Interviewer: The target is a DUF488 domain-containing protein from unclassified Caudoviricetes.

Target sequence: MEVYTYQLSNVRKVMDLGVPYMDTSIKSGDWMLAPTWTLLAAYKYNGLSEADYTKGYNQLLEDRLIEFPEYFSELFNVEVLAVGCYCRPGKFCHRHLLVKFLDKHTECIYRGEIK

Starting nanobody: QVQLVESGGGLAQAGGSLRLSCAASGRTDYLNTMAWFRQPPGKEREFVAAGFWGHGITYYADSVKGRFTISRDNAKNTVYLQMNSLKPEDTAVYYCAASIFSNMYSENYYKYWGQGTQVTVSS

Structure prediction before any mutation:
Amino acid sequence: MEVYTYQLSNVRKVMDLGVPYMDTSIKSGDWMLAPTWTLLAAYKYNGLSEADYTKGYNQLLEDRLIEFPEYFSELFNVEVLAVGCYCRPGKFCHRHLLVKFLDKHTECIYRGEIK
Amino acid sequence: QVQLVESGGGLAQAGGSLRLSCAASGRTDYLNTMAWFRQPPGKEREFVAAGFWGHGITYYADSVKGRFTISRDNAKNTVYLQMNSLKPEDTAVYYCAASIFSNMYSENYYKYWGQGTQVTVSS
Repeated sequence: MEVYTYQLSNVRKVMDLGVPYMDTSIKSGDWMLAPTWTLLAAYKYNGLSEADYTKGYNQLLEDRLIEFPEYFSELFNVEVLAVGCYCRPGKFCHRHLLVKFLDKHTECIYRGEIK
Repeated sequence: QVQLVESGGGLAQAGGSLRLSCAASGRTDYLNTMAWFRQPPGKEREFVAAGFWGHGITYYADSVKGRFTISRDNAKNTVYLQMNSLKPEDTAVYYCAASIFSNMYSENYYKYWGQGTQVTVSS
């Protein structure tokens, strides 16, 4: 699997590539790959560290993999994927944690941020 | 695990209207995109319209833009294609398709397909 990241404001450039893409944000995206509001609030407002956020998000995805195996079977079988959220490039963001999760399960090649 | 059933096809006169429906059943809660494709007589299947469940974003082929509208009813897990100002060139079998991905243009990324409904537009 080849994986790209993108910022949602750049979705037109992603569409021009003609590859499968997913908005992974809580507000507008695919809930299956998004963090929960509870996890995000713990990080943003309640002092949760980046390390503990990372553990929480990874556990969330592993739990969903168990509950929705057909969804993840389809996700893991695609040859190229772009995953996006609102965060600016270079900031701590779950889309980069998702790339690591995909690499754990599919041996992916990260191709970088679509600009 | 997902089943799609089209309805609402039939005969129309040029300039007329039809509304197609696509009812989705099964595990529909993680589908991101619903789309309409069509296969005109003797031609390859082509993209018509697509919409995202969560985004409210819609896309149309240039040949139908301004005439066709894709919409949905979340309560009924149903997607509609409102076809106005019909032309004989709109004659085709219309297919509903669904995907976990947001890719709109290529039928190769749609795993779930209906059986199709015939639309015939006479002059």

Designer: None of these binders has been made or tested; all structures and outcomes are computed.

Interviewer: With numbering sequential along each chain, the first round mutates the binder with F52L in CDR2 and N103T in CDR3. F52 grazes target Y21, and N103 hydrogen-bonds to target V19's backbone. Which way does predicted binding move?

Designer: Upward, making this the current lead. L52 settles against Y21, T103 brushes target P20, and binder M104 and Y109 gain contacts, while N32 and H55 lose theirs. Leucine may fit better, but neither mutation can be credited alone.

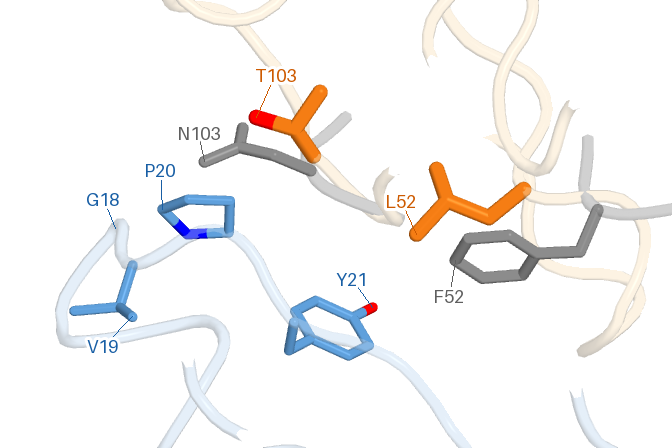
F52L and N103T near target V19, P20 and Y21, with old side chains gray, new ones orange and target residues blue. In every panel, a dashed line is a polar contact in that particular model; the discussion ignores those that don't recur across predictions.

Interviewer: Next come L52V and Y109N. L52 rests on target Y21, and Y109, in CDR3, on target P20 and V78. Is the variant predicted to bind more tightly than the current lead?

Designer: No, about as tightly, so the lead stays. V52 only skims Y21 and N109 keeps just P20. New hydrogen bonds from binder Y59 and S102 to Y21 may offset the lost packing.

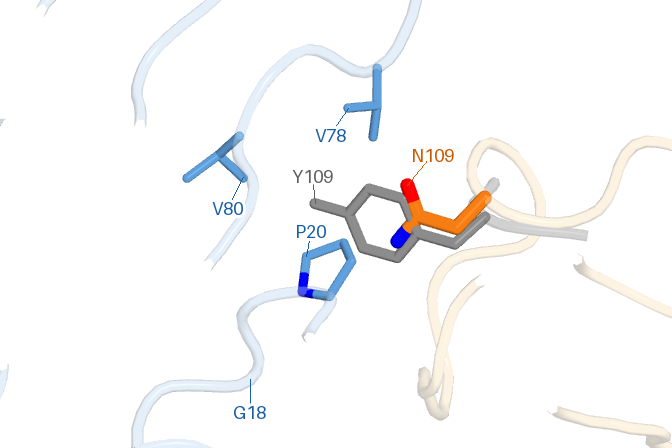
Y109N near target P20, V78 and V80.

Interviewer: Now L52N, beside target Y21, with I100L in CDR3, where isoleucine meets the target's helical Y71, E74 and L75. Is binding better or worse?

Designer: Worse, as modelled, so both are dropped. N52 has no stable contact, and L100 misses L75. Either the polar asparagine or leucine's different branching could be costing hydrophobic packing.

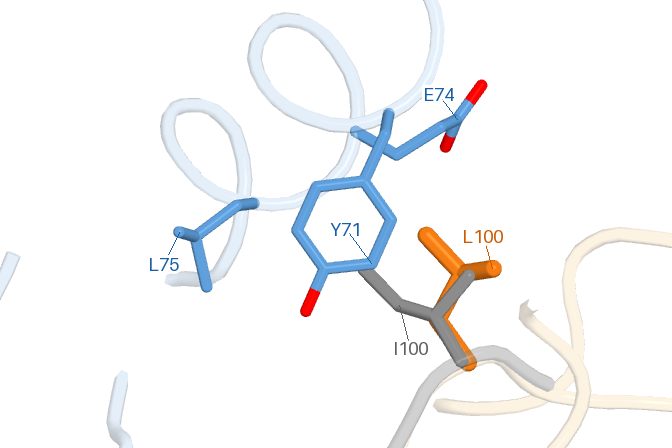
I100L near target Y71, E74 and L75.

Interviewer: Does I100W alone, replacing the isoleucine against target Y71, E74 and L75, compromise recognition?

Designer: Yes, predicted recognition suffers badly, and the lead stands. No reliable bound arrangement emerges, so I can only infer that tryptophan is too bulky for this spot.

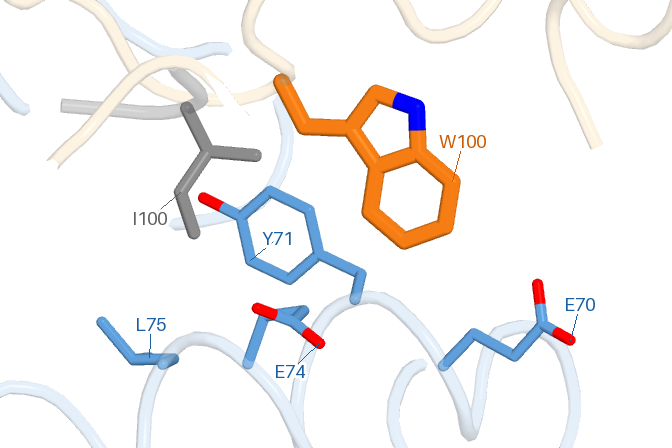
I100W near target E70, Y71, E74 and L75.

Interviewer: Pair I100W, at that same helical patch, with I57V in CDR2, where isoleucine touches target M15. Does that give better affinity than the current lead?

Designer: No, far poorer predicted affinity, and neither is kept. The binder's placement is again uncertain. Tryptophan alone is enough for a large loss, so this says little about valine.

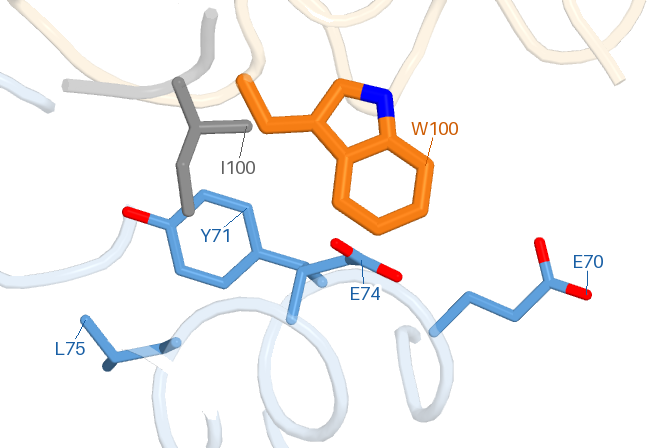
I100W in the paired variant, near target Y71, E74 and L75.

Interviewer: Imagine the current lead with only Y109N and K111R. Y109 touches target P20 and V78, and K111, also in CDR3, lies against target E74. How would affinity compare?

Designer: It is predicted to be comparable, so the lead is unchanged. N109 retains P20 but loses V78, and R111 still meets E74. Arginine preserves the positive charge, and the V78 contact seems dispensable here.

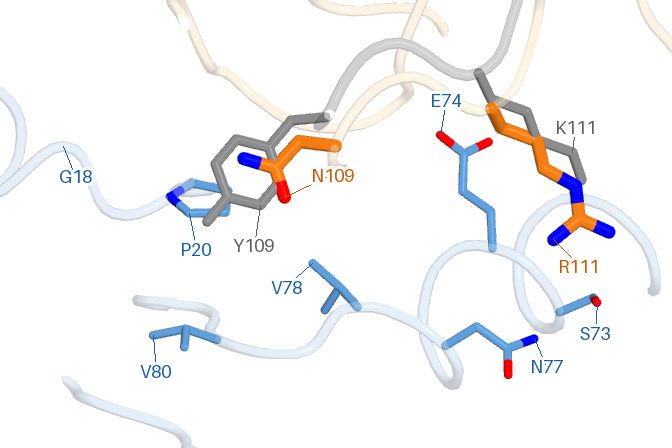
Y109N and K111R near target P20, E74 and V78.

Interviewer: Binder S102, in CDR3, touches target Y21, and their backbones share a hydrogen bond. Which direction does binding move with S102W?

Designer: Upward in the prediction, and this becomes the current lead. W102 keeps those interactions and spreads across target M22, D23, G29 and D30. Binder N32 gains a hydrogen bond to D30, and binder H55 meets Y21. The broad indole ring probably covers surface that serine cannot reach.

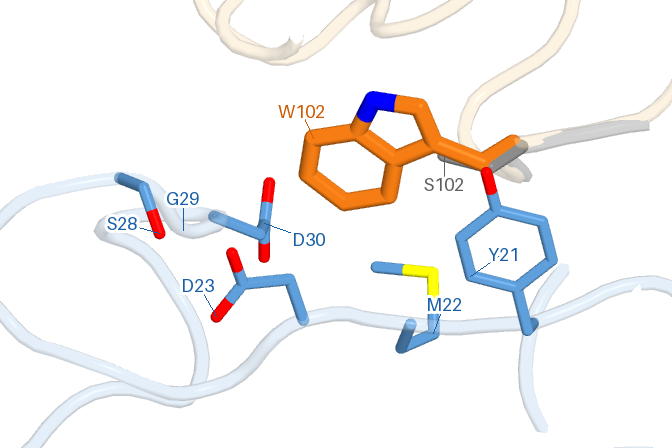
S102W near target Y21, M22, D23, G29 and D30.

Interviewer: Its neighbour F101 sits among target P20, M22, E74, L75, V78 and L81. Does the F101L variant bind more tightly?

Designer: No, computed binding is about equal, so phenylalanine stays. L101 holds only P20, M22 and V78, yet leucine apparently supplies enough nonpolar bulk for this largely hydrophobic patch.

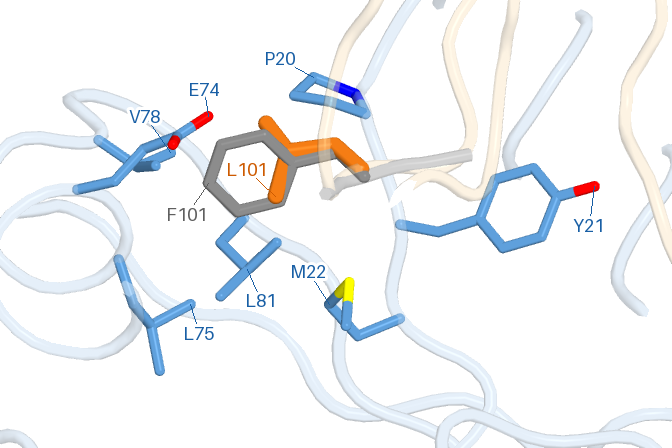
F101L near target P20, M22, L75, V78 and L81.

Interviewer: Take F101T, in that same patch, with M104I in CDR3, where methionine contacts target M15. Does that leave binding better or worse?

Designer: Far worse, by prediction, and both are discarded. T101 still reaches target P20, M22, V78 and L81, and I104 keeps M15, so their contacts hardly explain the size of the drop. Small, polar threonine may suit the patch poorly, though M104I could contribute.

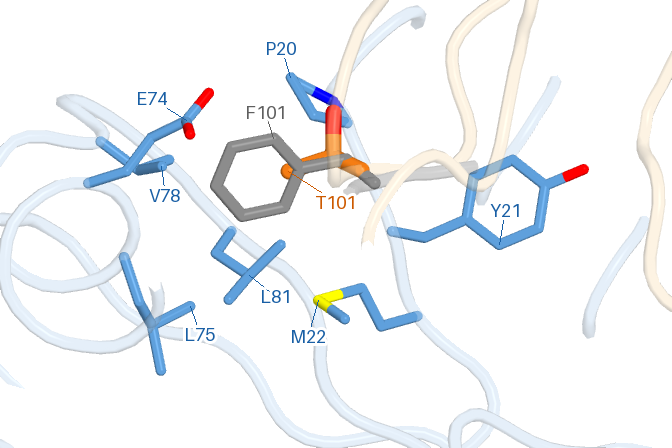
F101T near target P20, M22, V78 and L81.

Interviewer: In the current lead, T103 rests against target P20. Does T103P compromise recognition?

Designer: Yes, modelled recognition weakens, so threonine remains. P103 makes a backbone hydrogen bond to target Y21, but binder H55 loses its packing with Y21 and its hydrogen bond to target D23, and binder I57 leaves target M15. Proline's rigid backbone may shift how the loops sit.

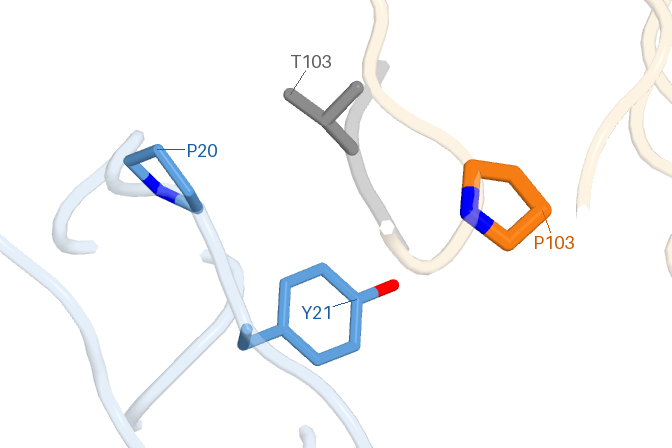
T103P near target P20 and Y21.

Interviewer: K111T replaces the lysine lying against target E74. Does it give better affinity?

Designer: No, expected affinity is about equal, and it isn't adopted. T111 touches E74 and hydrogen-bonds to it, suggesting that a positive charge is optional here.

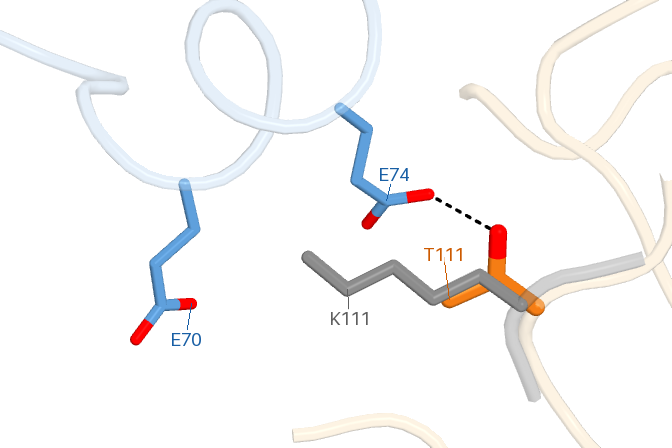
K111T near target E70 and E74.

Interviewer: Suppose the only mutation is Y109V, removing the ring that meets target P20 and V78. How would affinity compare?

Designer: Roughly unchanged in the prediction, so tyrosine stays. V109 contacts only P20. As with asparagine, the binder seems to manage without a large side chain here.

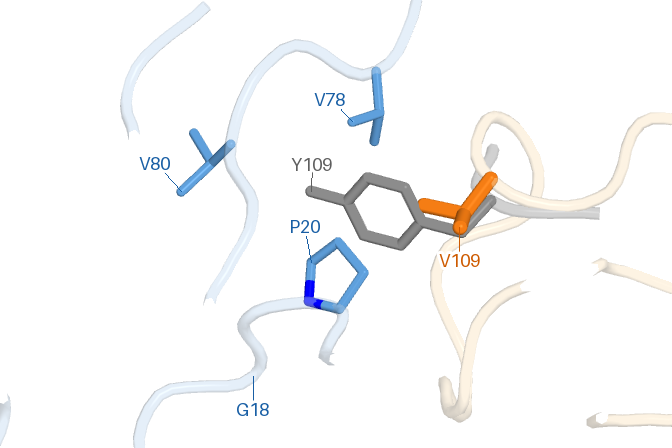
Y109V near target P20, V78 and V80.

Interviewer: F101S replaces the phenylalanine surrounded by target P20, M22, E74, L75, V78 and L81. Which way does binding move?

Designer: Sharply downward in the prediction, so the lead holds. The variant can't be placed on the target with any certainty, leaving its contacts unknown. Serine is probably too small and polar for this patch, which fits both the tolerance of leucine and the loss in the threonine variant.

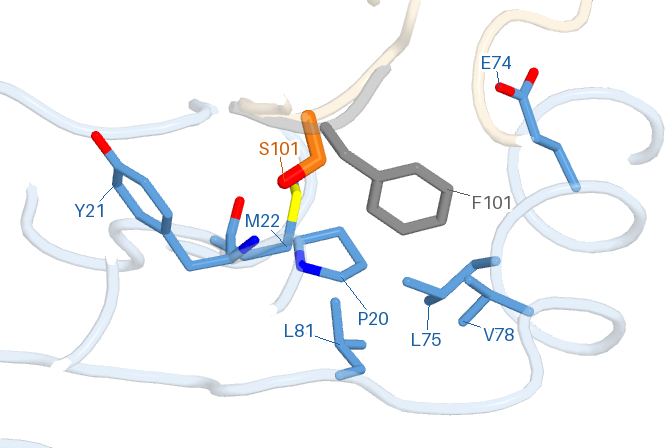
F101S, laid onto the earlier design's pose, near target P20, M22, L75, V78 and L81.

Interviewer: Binder S106, in CDR3, has no lasting contact with the target. Does the S106N variant bind more tightly than the current lead?

Designer: Yes, more tightly, as computed, making this the current lead. N106 has no lasting contact either. Binder Y112 gains packing against target E74, while binder D29 loses its backbone hydrogen bond to target W31. These contacts don't clearly explain the gain; an effect on loop shape is possible.

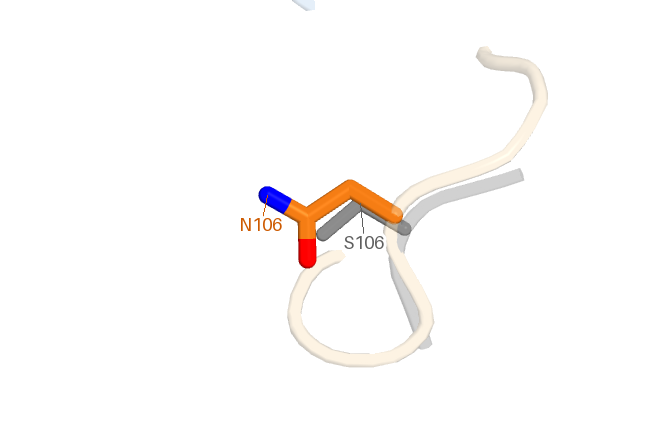
S106N, with no target residue close enough to be drawn.

Interviewer: Consider H55N with W102T. H55, in CDR2, touches and hydrogen-bonds to target Y21 and D23, while W102 covers target Y21, M22, D23, G29 and D30. Is binding left better or worse?

Designer: Far worse, as modelled, and neither is kept. N55 makes no stable contact, and T102 touches only Y21, though the backbone hydrogen bond survives. Binder L52 and I57 lose their contacts too. Giving up the indole's coverage likely matters, but the lost histidine bonds may share the blame.

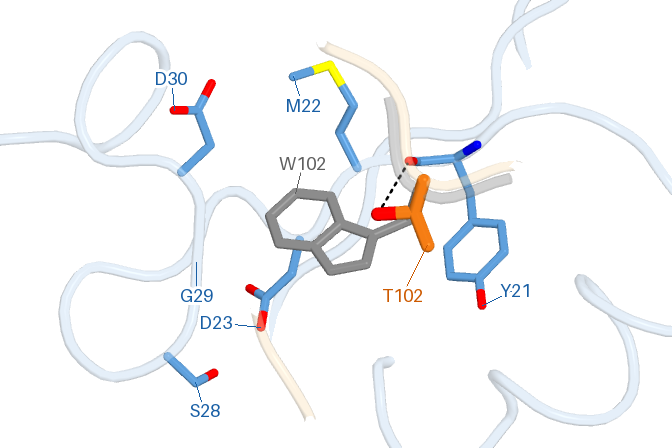
W102T near target Y21, M22, D23, G29 and D30.

Interviewer: Y109F takes the hydroxyl off the ring resting on target P20 and V78. Does that compromise recognition?

Designer: No, predicted recognition is about the same, so tyrosine stays. F109 keeps both contacts and adds target V80. Neither the hydroxyl nor the extra packing seems to count for much.

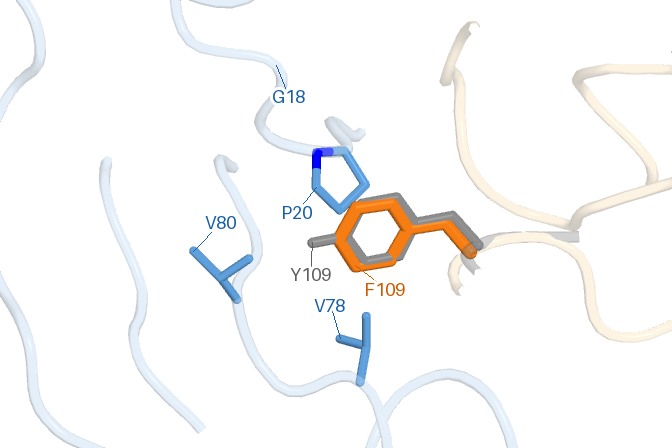
Y109F near target P20, V78 and V80.

Interviewer: Which design comes out best overall?

Designer: The one carrying F52L, S102W, N103T and S106N. It is predicted to bind far better than the starting nanobody, and its interface is modelled with confidence.

Final nanobody: QVQLVESGGGLAQAGGSLRLSCAASGRTDYLNTMAWFRQPPGKEREFVAAGLWGHGITYYADSVKGRFTISRDNAKNTVYLQMNSLKPEDTAVYYCAASIFWTMYNENYYKYWGQGTQVTVSS

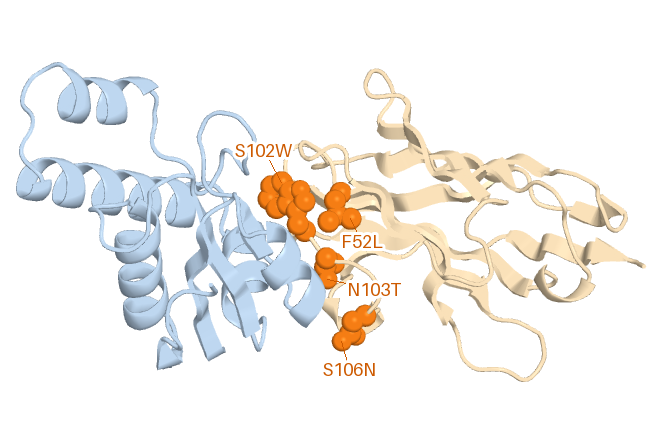
The whole final complex, with the target pale blue, the binder pale orange and the side chains that differ from the start as orange spheres.

Interviewer: So what does this target want from a binder?

Designer: The predictions favor three neighbouring hydrophobic side chains in CDR3, each sized to its own patch. Position 100 does best with isoleucine against target Y71, E74 and L75. Position 101 wants nonpolar bulk, phenylalanine or leucine, against target P20, M22 and V78. Position 102 favors tryptophan, which keeps the backbone hydrogen bond to target Y21 while reaching across to target D23, G29 and D30.

Around that core, the best design has binder L52 and H55 on target Y21, and binder T103 on target P20, though their separate contributions are less certain. Asparagine is favored over serine at binder position 106 without a clear structural reason. Binder positions 109 and 111 are forgiving: tyrosine, phenylalanine, valine and asparagine all appear acceptable at the first, and lysine, arginine and threonine at the second.

The predictions argue against tryptophan at binder position 100, small polar side chains at 101 or 102, and proline at 103. Leucine at 100, isoleucine at 104 and asparagine at 52 or 55 also deserve caution, though each appears only in a pair of mutations that fares worse.